An aspartate lying beside a pair of leucines on one helix marked the binding site on the target, tungsten formylmethanofuran dehydrogenase.

Target sequence: MPKHIVSGLKYIAAVNLTKQGHSQREIAKALKINRSTVSHYLNGRNLSWRSIEIARVITEMCPRDFLLLTHSLTQNTEMTRTIVKTCQQREFKGNVRNSCIGCGLCVDTCLRKAITLRDLKAHVDSEWCCGCLICVDMCPTDSIEIKEVEIDGNDRSN

Starting minibinder, 81 residues: PDEFERALEELARKEKNPLIKIIIRGYIGLYKHFKRRISRKVERQEKYLSKKQRRRYKRHKLRKLRKIMRDFLNRVIRKKQ

Here is the predicted structure of the unmutated complex.
């Protein structure tokens, strides 16, 4: 049961990575599946429609639930990072207030590895932040703010 | 295992829906992961914090963690209904 749902998540990730221009070899490496499996996914083989629909529902949950449910199903931090990054259609930006004491608890509890310490202050990497808000809840000084930003269309004039 | 972990194992054992049961067991693993990281952070502070301060800090953060985890589980169970 759960590996069928994980396969659905990998399928959605594979489709998204293909749209981003990645090769089937790169997709197979990122998702820890063989290249023939990627080929079958992209040709609509080896997956049930039900598994894909369940996975789609998971990718549309709120950011915290998407992250935690995916991690609970995969039991794999790096696979979870890849699935969430490729499937989430929402972007978030983090700001850290001067009240930050540099304790590092947010770094230790971020499943996305999106937070680092620079000069004893937390810094949130917007590329990797998924908006789960766990760091906000855990911060002892309430120094972290995460805001959703609007995704503009890809408008490249050149 | 702490009391929260044992309660979660009991919940997983009693759960009839096999998908929910597996989610609860993965959730236990995630709780253990966070608990280890919080404990390591507290241990790194022993040069700067008293034993009483470290115990209070750890207790407070584990309480917040348990709340986050309980809220997630309640949402998963309620969606089943």
């Amino acid at each position: 049961m759960p590996k069928h749902i994980v396969s659905g998540l990998k399928y959605i990730a594979a489709v998204n990575l293909t749209k981003q221009g990645h090769s089937q070899r790169e997709i197979a490496k990122a998702l820890k599946i063989n290249r023939s499996t990627v080929s079958h996914y992209l040709n609509g083989r080896n997956l049930s429609w039900r598994s894909i629909e369940i996975a789609r529902v998971i990718t549309e949950m709120c950011p915290r639930d998407f992250l935690l449910l995916t991690h609970s199903l995969t039991q794999n931090t790096e696979m979870t990072r890849t699935i969430v990054k490729t499937c989430q259609q929402r972007e978030f930006k983090g700001n850290v207030r001067n009240s930050c004491i540099g304790c590092g608890l947010c770094v230790d509890t971020c499943l996305r590895k999106a937070i680092t310490l620079r000069d004893l202050k937390a810094h949130v990497d917007s590329e990797w932040c998924c908006g789960c808000l766990i760091c906000v809840d855990m911060c002892p000084t309430d120094s972290i703010e995460i805001k959703e930003v609007e995704i503009d269309g890809n408008d490249r004039s050149n | 295992p702490d009391e929260f972990e044992r309660a979660l194992e009991e919940l997983a054992r009693k759960e009839k829906n096999p998908l929910i049961k597996i989610i609860i067991r993965g959730y236990i693993g995630l709780y253990k992961h966070f608990k280890r990281r919080i404990s390591r952070k507290v241990e790194r502070q022993e040069k700067y914090l008293s034993k009483k301060q470290r115990r209070r800090y750890k207790r407070h953060k584990l309480r917040k963690l348990r709340k986050i985890m309980r809220d997630f589980l309640n949402r998963v169970i309620r969606k089943k209904q």

The binder's third helix faced this aspartate, Asp65, while its second ran across the target from Pro2 to Asp108. Each mutant was ranked against the parent sequence, meaning the best design up to that point. All structures and binding effects here were computed and are not experimental findings.

## Mutant 1: I23R

I23R appeared highly detrimental to predicted binding and was rejected. Ile23, in the binder's second helix, had rested against target Leu69, whereas the mutant could not be placed reliably on the target. A long, charged side chain plausibly fitted poorly against this nonpolar surface.

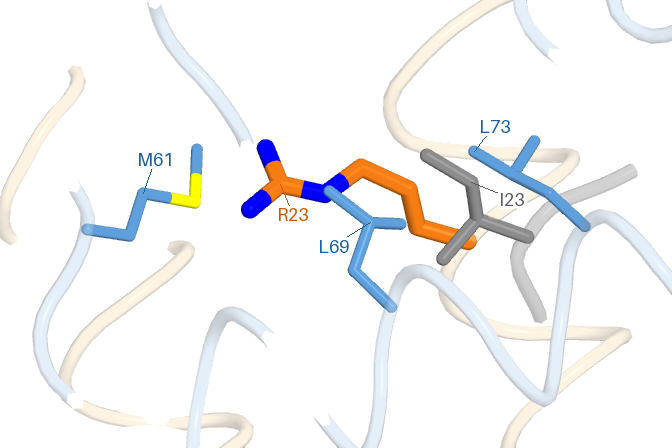
I23R, with the old side chain in gray, the new one in orange, and target Met61, Leu69 and Leu73 in blue. In every panel, a dashed line is a polar contact in that particular model; the discussion ignores those that don't recur across predictions.

## Mutant 2: K41H

Predicted binding after K41H was far better than that of the parent sequence, and the mutation was carried forward. Lys41, in the binder's second helix, had touched target Gly104 and formed a salt bridge with Asp108. Histidine instead lay against target Cys103 and Leu105, while binder Arg44 took over the bridge and binder Val76 reached target Asp65. A ring may have suited this patch better than a flexible, charged chain.

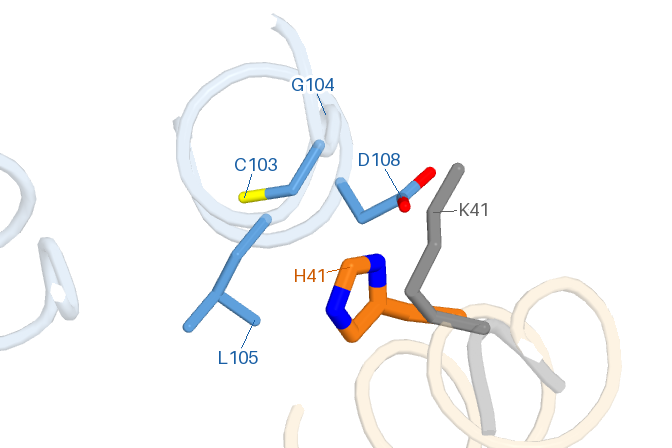
K41H with target Cys103, Gly104, Leu105 and Asp108.

## Mutant 3: R75A

The R75A substitution reduced predicted affinity and was dropped. Arg75, in the binder's third helix, had formed a salt bridge with target Asp65, but alanine made no lasting contact. The missing charge pair probably explained the decline, although binder Arg37 also lost its bridge to target Asp108.

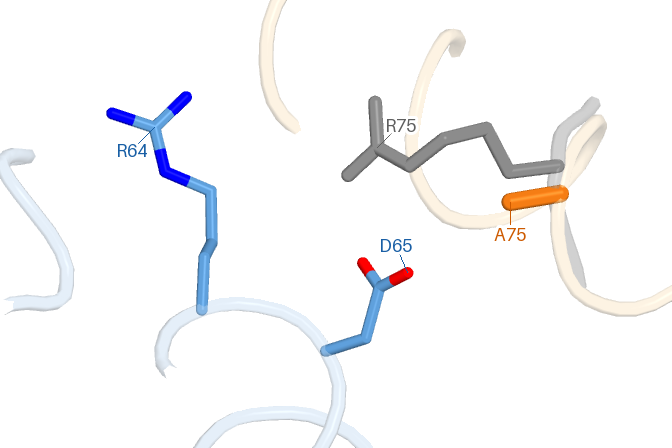
R75A with target Arg64 and Asp65.

## Mutant 4: F72S/K80F

The F72S/K80F mutant was predicted to bind more strongly and became the parent sequence. In the binder's third helix, Phe72 had covered target Asp65, Leu68 and Leu69, and serine replaced this packing with a hydrogen bond to Asp65. Binder Lys80 had lacked a stable partner, whereas phenylalanine settled against target Ile54, Val57 and Met61. The hydrogen bond, the newly covered hydrophobic patch or both could have contributed.

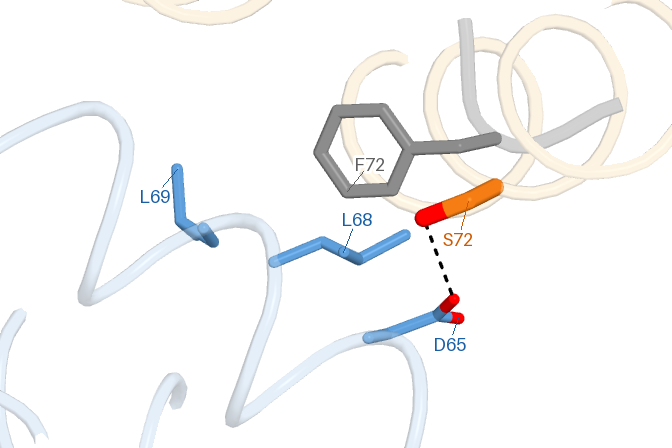
F72S with target Asp65, Leu68 and Leu69.

## Mutant 5: R37I/K61L

For R37I/K61L, the computed result was parity with the parent sequence, which was retained. Binder Ile37 touched target Asp108 and Thr109 without arginine's hydrogen bond to the Asp108 backbone. In the third helix, binder Leu61 stayed against target Leu105 and Met138 but gave up Pro140 and lysine's bond to the Met138 backbone. Neither bond seemed essential.

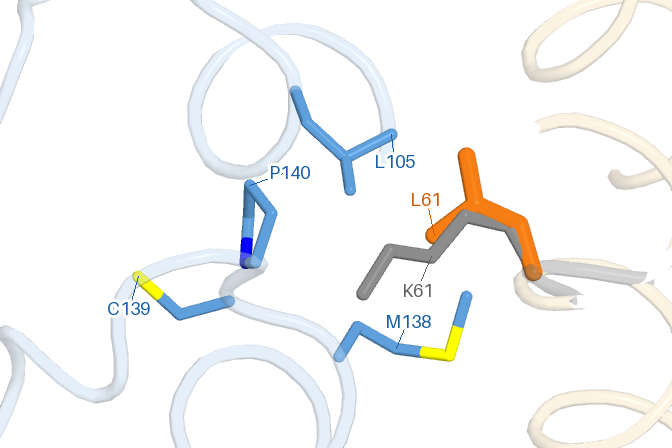
K61L with target Leu105, Met138 and Pro140.

## Mutant 6: F34Y/F80M

F34Y/F80M appeared inconsequential for modelled binding and was not adopted. In the binder's second helix, Tyr34 preserved phenylalanine's contacts with target Leu68, Thr109 and Leu111. Binder Met80 only grazed the patch around target Val57, yet this looser fit brought no evident penalty.

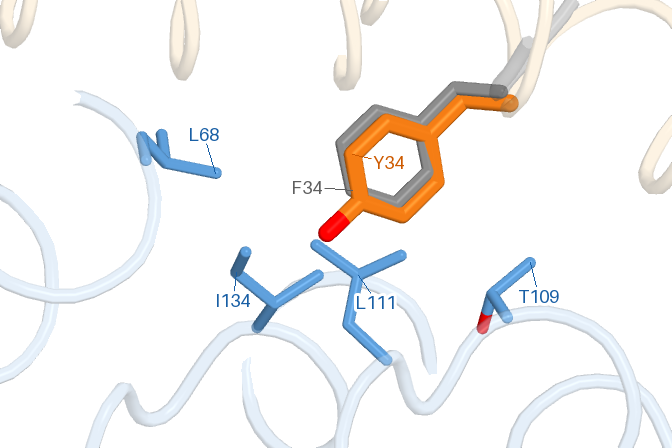
F34Y with target Leu68, Thr109 and Leu111.

## Mutant 7: Y57L/K61L

Predicted binding after Y57L/K61L was on par with that of the parent sequence, which stood. Binder Tyr57, in the third helix, had merely brushed target Leu105 and Pro140, so little was presumably lost when leucine fell out of contact. Binder Leu61 again met target Leu105 and Met138 without a hydrogen bond.

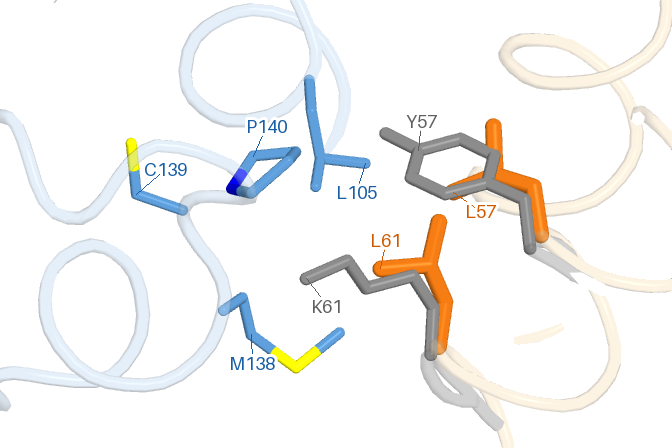
Y57L/K61L with target Leu105, Met138 and Pro140.

## Mutant 8: L19K

The L19K substitution was neutral for predicted affinity and was set aside. Leu19, in the binder's second helix, had touched target Ile54, whereas lysine met target Met1 and approached the like charge of Arg50. New contacts from binder Lys79 and Phe80 to target Val57 and Ile58, respectively, may have offset any repulsion.

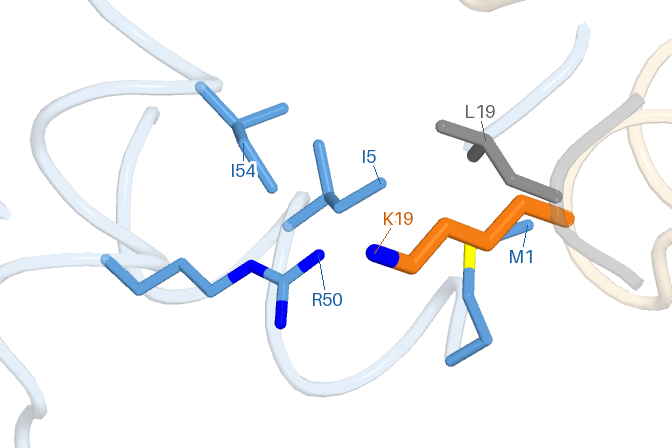
L19K with target Met1, Arg50 and Ile54.

## Mutant 9: F34Y

The F34Y mutant was expected to bind about as strongly as the parent sequence, so phenylalanine stayed. Either ring lay against target Leu68, Thr109 and Leu111, suggesting that the added hydroxyl was accommodated but offered no advantage.

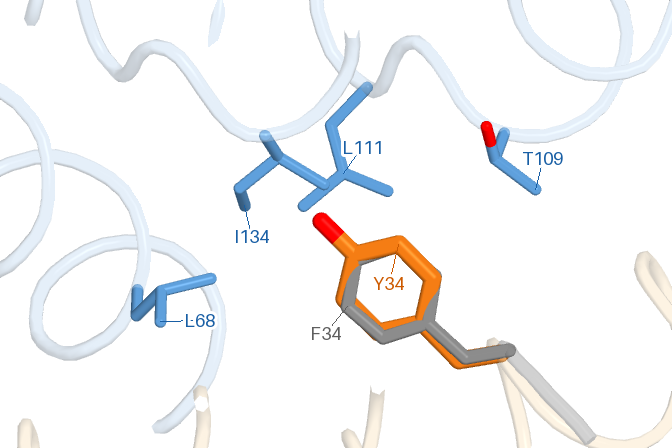
F34Y with target Leu68, Thr109, Leu111 and Ile134.

## Mutant 10: Y27M

Modelled binding for Y27M came out level with the parent sequence, which was kept. Tyr27, in the binder's second helix, had spanned target Leu68, Leu69 and Ser72, while methionine reached only Leu68. Binder Gly26 also lost its hydrogen bond to target Ser72. The contacts did not clearly explain why these losses were tolerated.

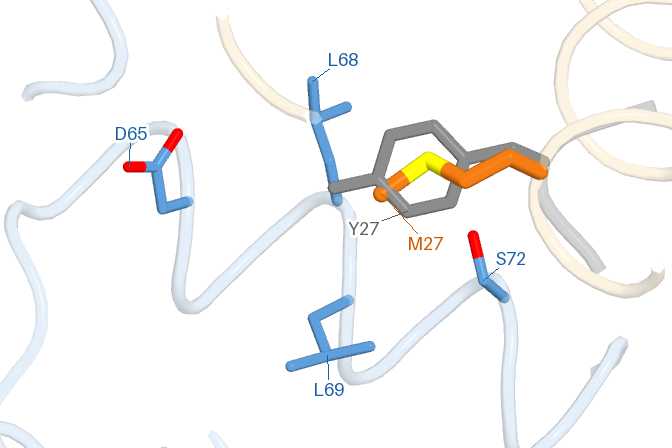
Y27M with target Leu68, Leu69 and Ser72.

## Mutant 11: I22K/F80Y

I22K/F80Y appeared to make little difference to predicted binding and was not retained. In the binder's second helix, Lys22 kept isoleucine's contact with target Pro2 and exchanged Met1 for Leu73. Binder Tyr80 preserved the ring's packing and added a hydrogen bond to the backbone of target Ile54, with no net benefit for the pair.

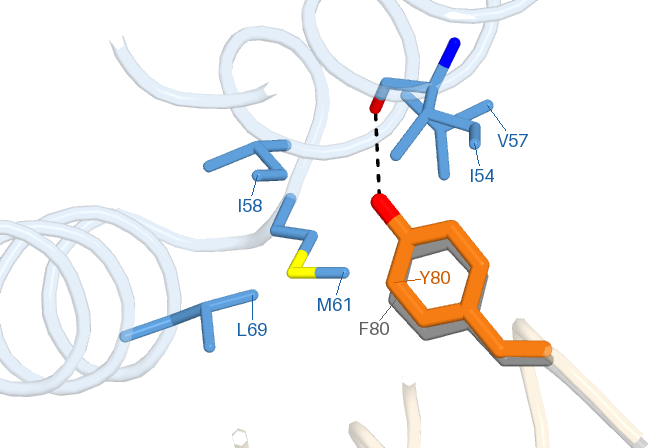
F80Y with target Ile54, Val57 and Met61.

## Mutant 12: L30T/K61L

Computed binding after L30T/K61L matched that of the parent sequence, which remained in place. Leu30, in the binder's second helix, had contacted target Leu68, His71 and Leu111. The smaller threonine left the leucines but formed hydrogen bonds with target His71 and Ser72, perhaps compensating for the lost packing. Binder Leu61 behaved as before.

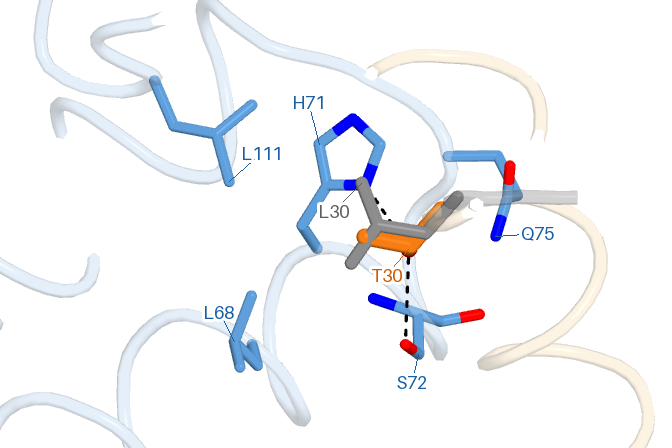
L30T with target Leu68, His71, Ser72 and Leu111.

## Mutant 13: G26W/R75Y

The G26W/R75Y substitutions lowered predicted affinity and were rejected. The backbone of binder Gly26 had hydrogen-bonded to target Ser72 and Gln75, whereas tryptophan pressed against target Pro2, Ser72 and Leu73 without those bonds. Binder Tyr75 touched target Met61 and Asp65 but could not supply arginine's salt bridge. Either the added bulk or the lost charge could have been responsible, the latter being consistent with R75A.

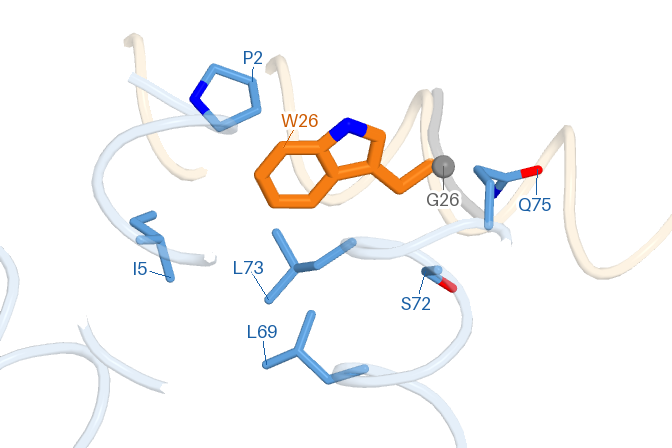
G26W with target Pro2, Ser72, Leu73 and Gln75.

## Mutant 14: R37H

The R37H mutant was predicted to bind as strongly as the parent sequence and was not taken further. Histidine remained against target Asp108 but lacked arginine's hydrogen bond to its backbone, again suggesting that this bond from the second helix was dispensable.

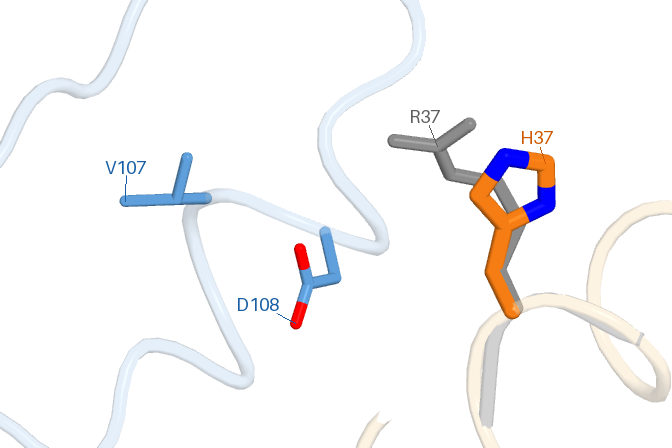
R37H with target Val107 and Asp108.

## Mutant 15: L19Q

For L19Q, predicted binding tied with the parent sequence, and leucine was kept. Glutamine touched target Ile5 in place of Ile54. Together with L19K, this implied that binder position 19 did not require a hydrophobic side chain.

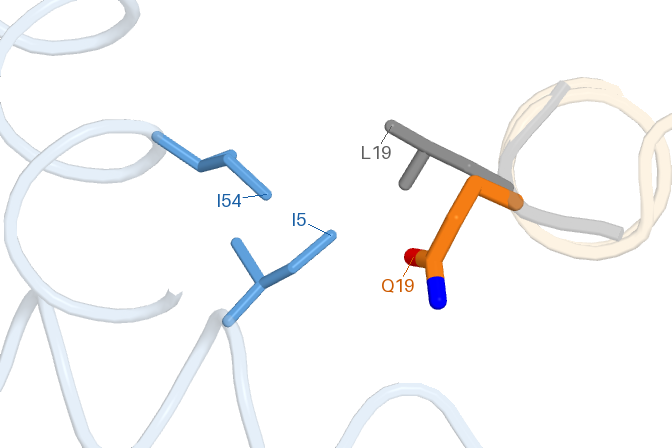
L19Q with target Ile5 and Ile54.

## Mutant 16: I22Q/F34L

I22Q/F34L appeared neutral for computed binding and was left out. Binder Gln22 held target Pro2 but lost Met1, and binder Leu34 held target Leu111 but lost Leu68 and Thr109. The wider reach of the original side chains apparently added little.

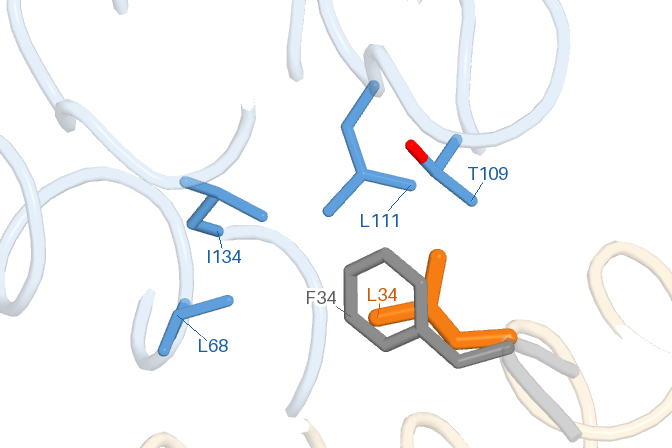
F34L with target Leu68, Thr109 and Leu111.

## Mutant 17: K61V

Modelled binding after K61V was comparable to that of the parent sequence, so lysine remained. The short valine touched only target Leu105, giving up Pro140 and both the packing and the hydrogen bond at Met138. Binder Lys64 gained contact with target Met138, as in the K61L mutants, and may have compensated.

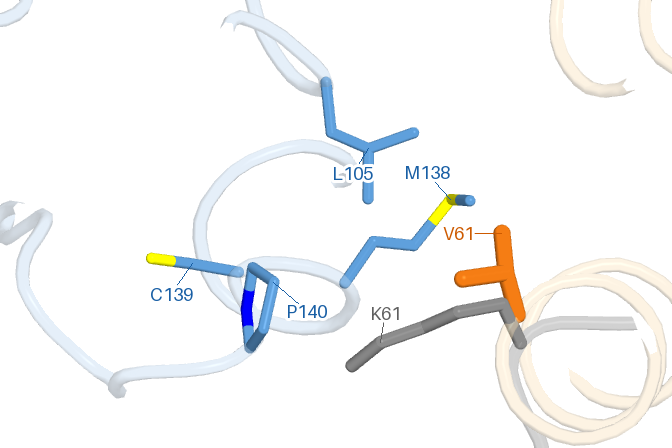
K61V with target Leu105, Met138 and Pro140.

## Mutant 18: H41F/V76I

The H41F/V76I substitutions left predicted affinity about the same and were not adopted. Binder Phe41 kept the contacts that histidine made in the parent sequence, with target Cys103, Leu105 and Asp108, and added Gly104, consistent with a ring suiting this patch. In the third helix, binder Ile76 met target Met61, Asp65 and Leu69 just as valine had.

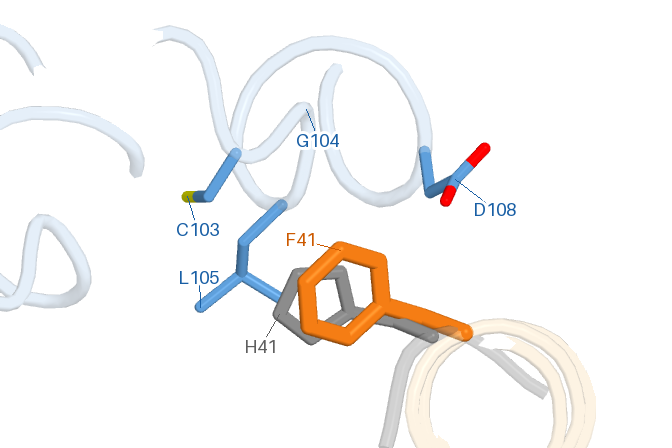
H41F with target Cys103, Gly104, Leu105 and Asp108.

## Mutant 19: R37K/S72R

For R37K/S72R, the predicted result was a loss of binding relative to the parent sequence, which was retained. Binder Lys37 lost arginine's hydrogen bond and only skimmed target Asp108 and Thr109. Binder Arg72 replaced serine's hydrogen bond to target Asp65 with a salt bridge, but also lay against target Leu68 and the positively charged Arg64. Since position 37 had tolerated other changes, repulsion at position 72 seemed the likelier cause, though it was not isolated.

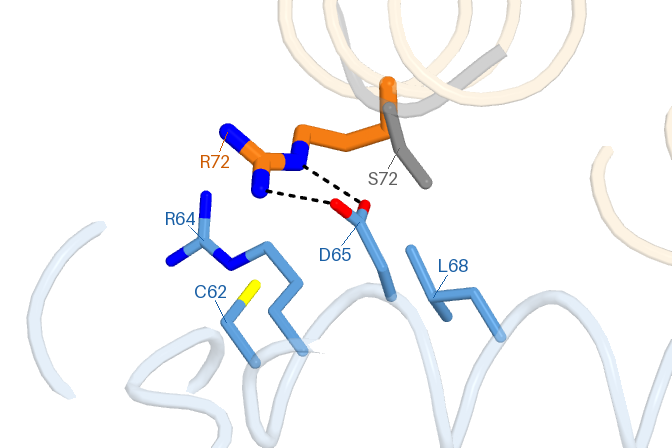
Binder S72R with target Arg64, Asp65 and Leu68.

## Final design and target preferences

The best design carried K41H/F72S/K80F and was predicted to bind far better than the start, with a confidently modelled interface.

Final sequence: PDEFERALEELARKEKNPLIKIIIRGYIGLYKHFKRRISRHVERQEKYLSKKQRRRYKRHKLRKLRKIMRDSLNRVIRKFQ

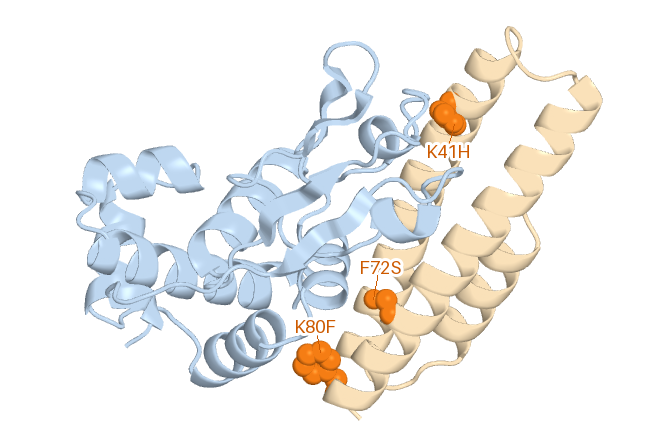
The final complex, with the target in pale blue, the binder in pale orange and the K41H/F72S/K80F side chains as orange spheres.

The predictions favored a binder whose second and third helices covered the target's nonpolar patches and paired with its aspartates. The clearest preferences were for hydrophobic Ile23 against target Leu69, a ring at position 41 against target Cys103 and Leu105, and positively charged Arg75 opposite target Asp65. Binder Arg44 supplied the corresponding charge at target Asp108. A small hydrogen-bonding residue at binder position 72 was favored jointly with a large, mainly nonpolar one at position 80, over target Ile54, Val57 and Met61.

Binder positions 19, 22, 27, 30, 34, 37, 57, 61 and 76 accepted alternatives without predicted gain. The predictions disfavored arginine at binder position 23 and removal of the charge at 75. Less certainly, because each came with a second mutation, they also disfavored a bulky replacement for binder Gly26 and a positive charge at position 72 beside target Arg64.